# Fitting a minibinder to a TetR-type protein

How does a small protein cover a spread of greasy helical side chains while accommodating the charged residues among them? That is the problem posed by this site on an HTH tetR-type domain-containing protein from Streptomycetaceae.

Target sequence: MAPARTESSAAPESRPGLRERKKTKTRQAIRKAAYRLFEEQGYAATSVERIADEAEVSPSTVFRYFPTKEDIVLTDEYDPLLREALLARPAEEPPGTALRNAMRGIFAQTMSAEPGREPAEAHQRMQLVHEVPALRARMAEHMSVTGRFLAGALAERTGPAEDSFELRVYTAALLGALAEALFCWVEGGRHEDVLDVLDRALKVVASGSPTPQGPRGSSVPQ

Starting minibinder, 66 residues: SEDDDFLDRFLRLFPDDDDPFKSIDDALDFFLSMMSFFKNNGADPGLFNFLKFFAELLEDYKRRNS

Every structure and every effect on binding here is computed, not measured. Each variant is built on the best design so far, called the baseline, and compared with it. Mutations are always in the binder.

## 1. p.Phe50Met

Phe50 sits in helix 3, its contacts unknown because the starting design has no reliable placement on the target. Does p.Phe50Met improve predicted binding? Yes, greatly, and it becomes the baseline.

Met50 nestles against the target's Met139, His142 and Met143. A flexible chain may fit where a rigid ring cannot.

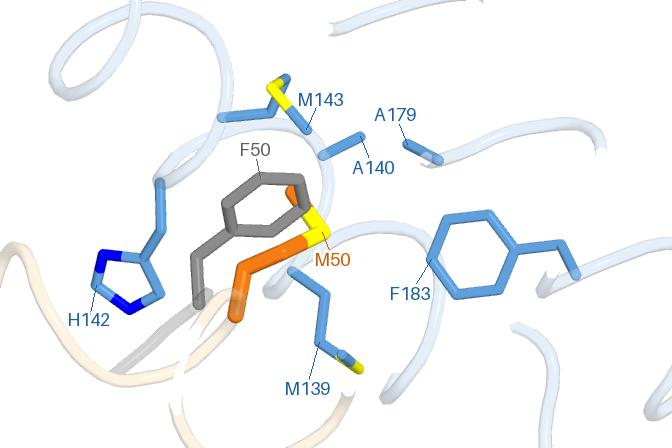
The p.Phe50Met site beside target Met139, His142 and Met143, with the old side chain gray, the new one orange and target residues blue. In every panel, a dashed line is a polar contact in that particular model; the text counts only contacts that most of the models share.

## 2. p.Asp18Glu

Asp18, in a binder loop, only grazes target Asp199. Would binding suffer with p.Asp18Glu? Yes, it is predicted to suffer badly, so Asp18 stays.

No dependable complex emerges. The old contact does not explain why one extra methylene costs so much.

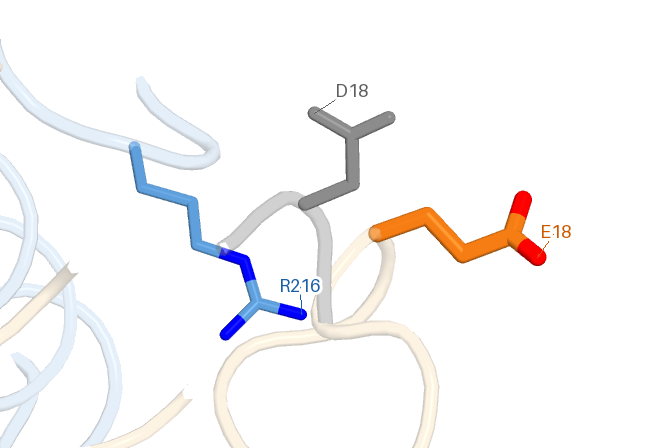
The p.Asp18Glu variant overlaid on the baseline's pose, near target Arg216.

## 3. p.Phe53Trp

Phe53, in helix 3, rests against target Arg125, Met126, Val129 and Met139. Does p.Phe53Trp gain or lose affinity? It gains predicted affinity and is carried forward.

Trp53 meets target Leu74, Thr75 and Arg125 and hydrogen-bonds to Asp76. Tryptophan probably helps by offering both a broad ring and a hydrogen-bond donor.

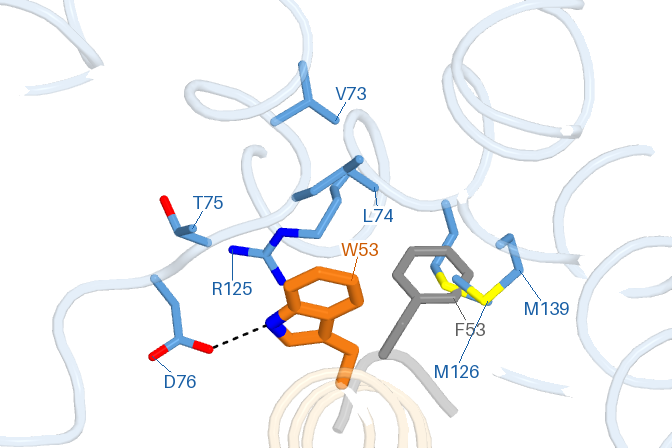
The p.Phe53Trp site with target Leu74, Thr75, Asp76 and Arg125.

## 4. p.Leu28Ile + p.Phe54Ile

Leu28 in helix 2 touches target Arg104, while Phe54 in helix 3 touches target Met126, Ala179 and Leu182. Weaker or stronger: the binder with p.Leu28Ile + p.Phe54Ile? Stronger, as modelled, and both mutations are kept.

Ile28 retains its partner, and Ile54 keeps only Leu182. Nearby, binder Leu57 and Leu58 reach target Arg190 and Trp185, respectively. Helix 3 may sit better, but neither mutation can be credited alone.

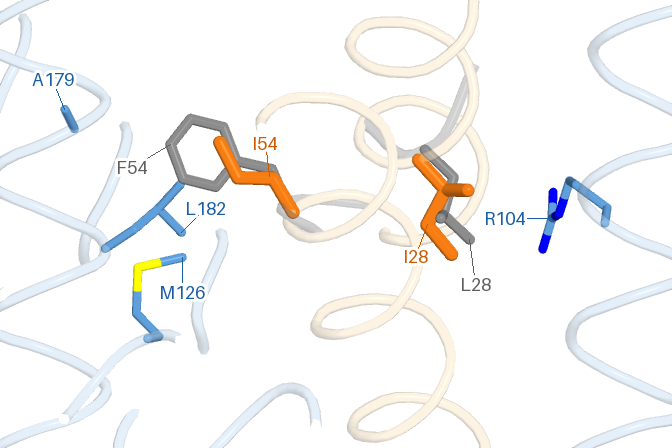
The p.Leu28Ile + p.Phe54Ile sites with target Arg104, Met126, Ala179 and Leu182.

## 5. p.Gly46Glu

Gly46, in helix 3, just brushes target His142. Would p.Gly46Glu outcompete the baseline? No, it is expected to lose heavily, and Gly46 remains.

The binder no longer docks convincingly. Perhaps this spot lacks room for a long, charged side chain.

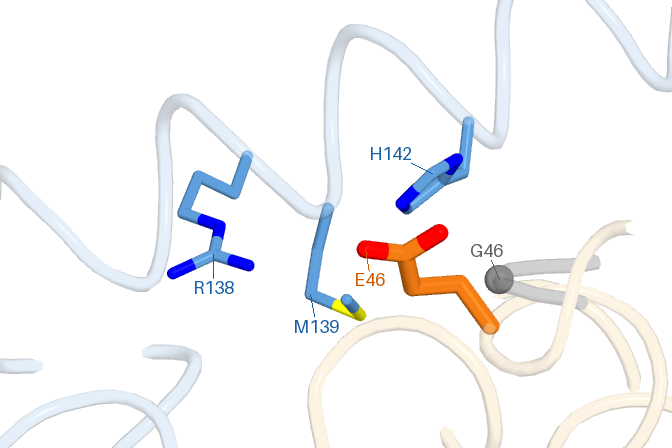
The p.Gly46Glu variant overlaid on the baseline's pose, near target Arg138, Met139 and His142.

## 6. p.Phe14Gly

The binder's loop residue Phe14 lies against target Tyr170, Leu174, Leu202, Val205 and Ala206. Any binding penalty from p.Phe14Gly? None; the prediction is a bonus, and this becomes the baseline.

Gly14 hydrogen-bonds through its backbone to Tyr170, and binder Ser36 picks up target Leu99. Glycine's flexibility may allow a loop shape worth more than the lost packing.

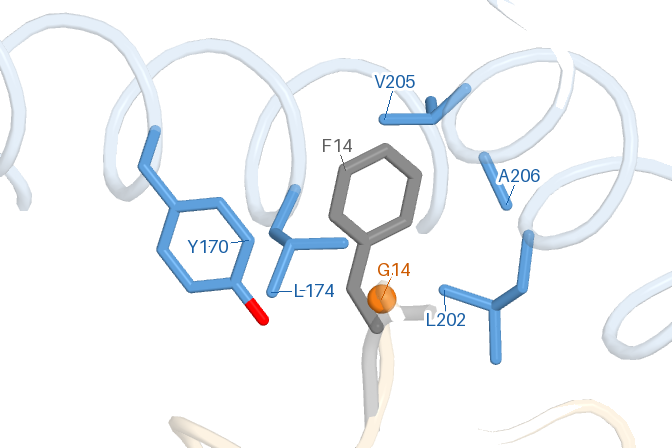
The p.Phe14Gly site with target Tyr170, Leu174 and Leu202.

## 7. p.Asp60Tyr

Asp60, in helix 3, touches target Ala120 and forms a salt bridge with Arg190. Does p.Asp60Tyr represent an improvement? No, computed binding regresses, so Asp60 stays.

Tyr60 contacts target Met111, Glu118, Pro119 and Ala122, but the salt bridge disappears, as does binder Leu57's backbone hydrogen bond to Arg190. The new packing apparently cannot repay those losses.

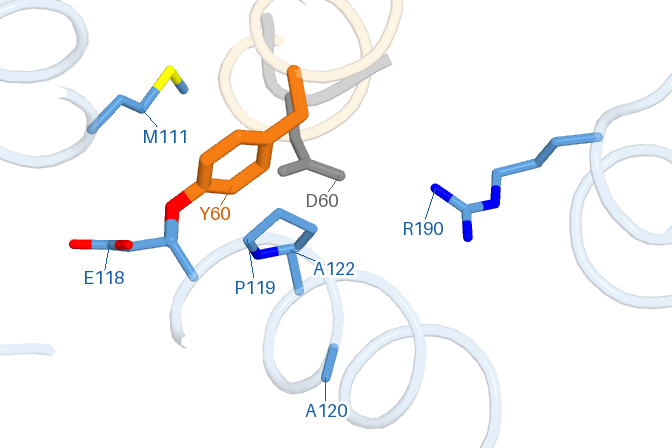
The p.Asp60Tyr site with target Met111, Pro119, Ala120 and Arg190.

## 8. p.Gly14Ile + p.Phe38Asn

Gly14 bonds to target Tyr170, and Phe38 in helix 2 leans on target Thr146 and Phe149. Would binding suffer with p.Gly14Ile + p.Phe38Asn? Yes, according to the prediction, and neither is kept.

Ile14 recovers Phe14's former partners, while Asn38 makes no lasting contact. Restored loop bulk, lost aromatic packing or both could be responsible.

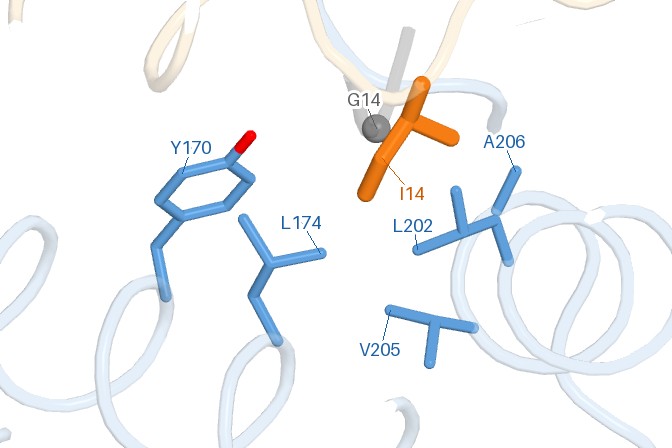
The p.Gly14Ile site with target Tyr170, Leu174 and Leu202.

## 9. p.Leu32Ile

Leu32, in helix 2, fits against target Arg100, Met103 and Arg104. Does p.Leu32Ile gain or lose affinity? It loses predicted affinity and is set aside.

Ile32 trades Arg104 for target Leu99, which binder Ser36 and Lys39 stop touching. Branching closer to the backbone may disturb the neighbouring fit.

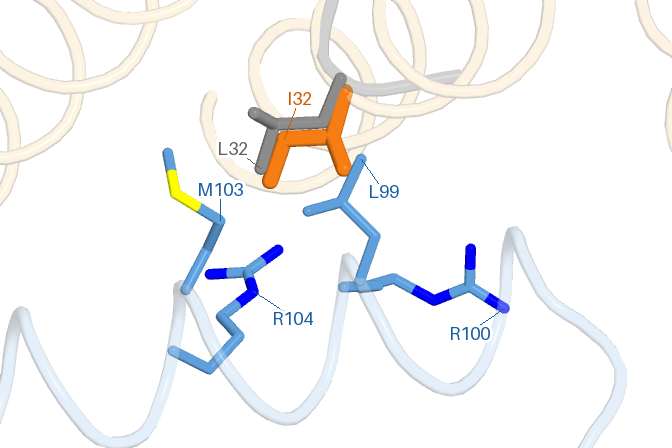
The p.Leu32Ile site with target Leu99, Arg100, Met103 and Arg104.

## 10. p.Tyr61Trp

Tyr61, in helix 3, contacts target Trp185 and Val194 and hydrogen-bonds to Glu192's backbone. Weaker or stronger with p.Tyr61Trp? Neither; modelled binding is about the same, and Tyr61 remains.

Trp61 keeps that packing, adds target Arg190 and Asp193, and bonds to Arg190's backbone instead. Contacts lost by binder Asp60 and Arg64 may offset the additions.

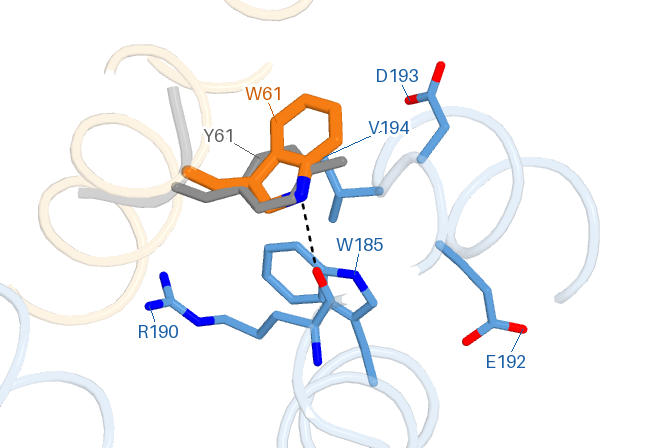
The p.Tyr61Trp site with target Trp185, Arg190, Glu192 and Val194.

## 11. p.Leu47Gln

Leu47, in helix 3, rests on target Val145 and Thr146. Would p.Leu47Gln outcompete the baseline? Plausibly not; the predictions look evenly matched, so Leu47 stays.

Gln47 still touches Val145 and makes a backbone hydrogen bond to Thr146. New polar contacts may balance the packing lost here and elsewhere.

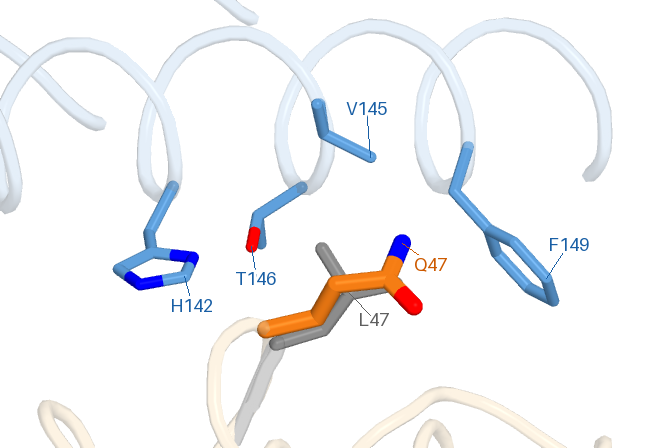
The p.Leu47Gln site with target His142, Val145 and Thr146.

## 12. p.Leu32Lys

Binder Leu32 still lies among target Arg100, Met103 and Arg104. Any binding penalty from p.Leu32Lys? Yes, a large predicted one, and leucine is retained.

The variant has no trustworthy bound arrangement. Lysine probably spoils the close nonpolar fit while bringing positive charge near the arginines.

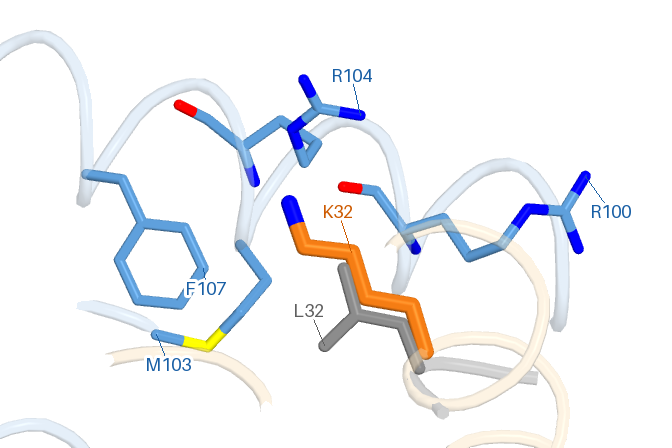
The p.Leu32Lys variant overlaid on the baseline's pose, near target Arg100, Met103 and Arg104.

## 13. p.Arg64Lys

Arg64, in helix 3, touches target Pro115, hydrogen-bonds to the backbones of Gly116 and Glu118, and sits near the like-charged Arg190. Does p.Arg64Lys improve binding? No, it is predicted to be about as good, and the baseline stands.

Lys64 loses the packing and hydrogen bonds but stays near Arg190, suggesting that those contacts contribute little overall.

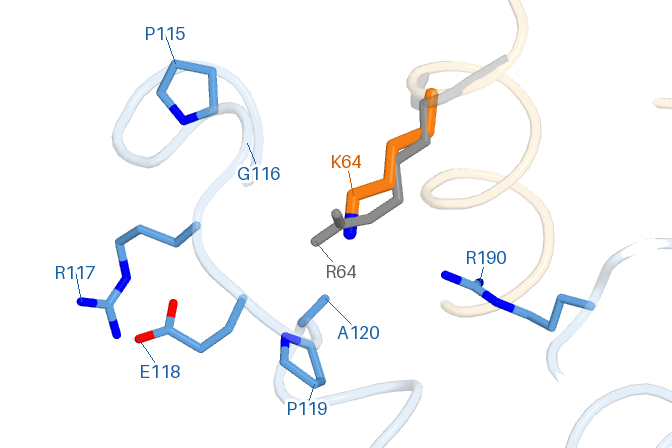
The p.Arg64Lys site with target Pro115, Gly116, Glu118 and Arg190.

## 14. p.Leu47Gln + p.Asn49Gln

In helix 3, Leu47 contacts target Val145 and Thr146, while Asn49 scarcely reaches target Leu74. Would binding suffer with p.Leu47Gln + p.Asn49Gln? No, it is expected to hold roughly steady; the baseline is unchanged.

Gln47 behaves as before, and Gln49 hydrogen-bonds to Leu74's backbone. That bond may merely replace one with water.

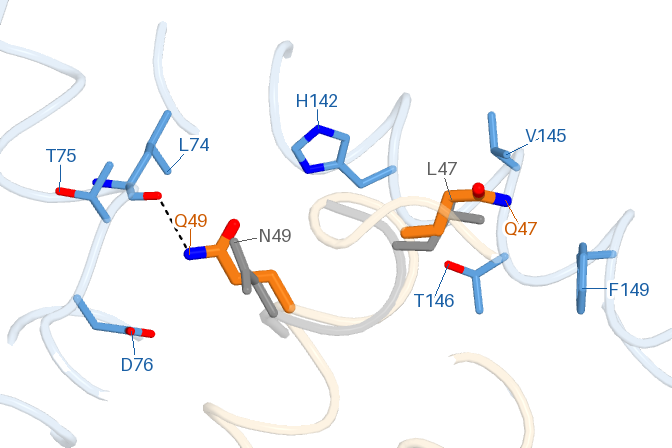
The p.Leu47Gln + p.Asn49Gln sites with target Leu74, Val145 and Thr146.

## 15. p.Phe37Asp

Phe37, in helix 2, presses against target Phe149, Leu150 and Ala153. Does p.Phe37Asp gain or lose affinity? Predicted affinity falls sharply, so Phe37 stays.

Asp37 finds no stable partner on the target. A short carboxylate is probably a poor cover for this hydrophobic patch.

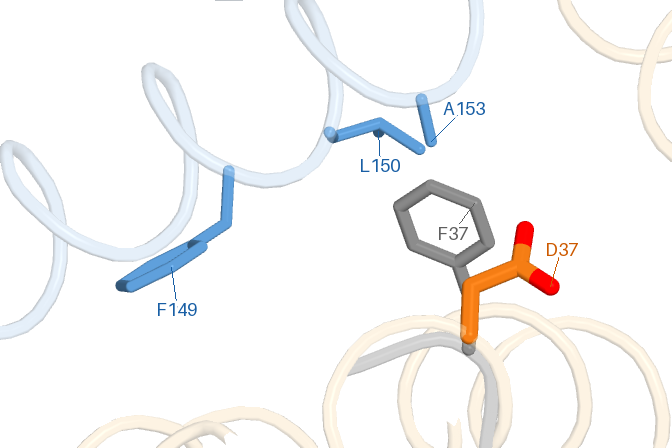
The p.Phe37Asp site with target Phe149, Leu150 and Ala153.

## What this target wants

The best design is variant 6, carrying p.Phe14Gly + p.Leu28Ile + p.Phe50Met + p.Phe53Trp + p.Phe54Ile. Its interface is confidently modelled, and its predicted binding far exceeds that of the start.

Final sequence: SEDDDFLDRFLRLGPDDDDPFKSIDDAIDFFLSMMSFFKNNGADPGLFNMLKWIAELLEDYKRRNS

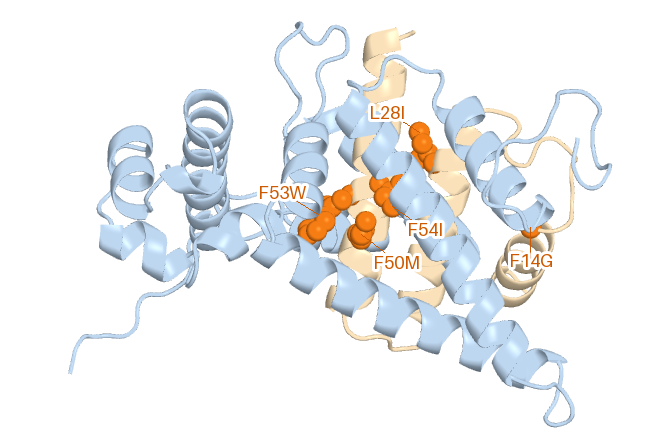
The whole final complex, with the target pale blue, the binder pale orange and side chains that differ from the start as orange spheres.

The predictions favor carefully shaped hydrophobic side chains on binder helices 2 and 3: leucine at 32 against target Met103, phenylalanine at 37 against target Phe149, flexible methionine at 50 beside target Met139, and tryptophan at 53 bonding to target Asp76. The isoleucines at 28 and 54 are supported only as a pair.

Around that core, they favor glycine at binder position 14 and aspartate at 60, opposite target Arg190. Binder Phe38 may matter too, though it is never changed alone. Positions 47, 49, 61 and 64 tolerate the replacements tried, without benefit.

They argue against lysine or isoleucine at 32, aspartate at 37, tyrosine at 60, and glutamate at 18 or 46. On this target, even a conservative swap can be costly, and extra contacts alone do not ensure better predicted binding.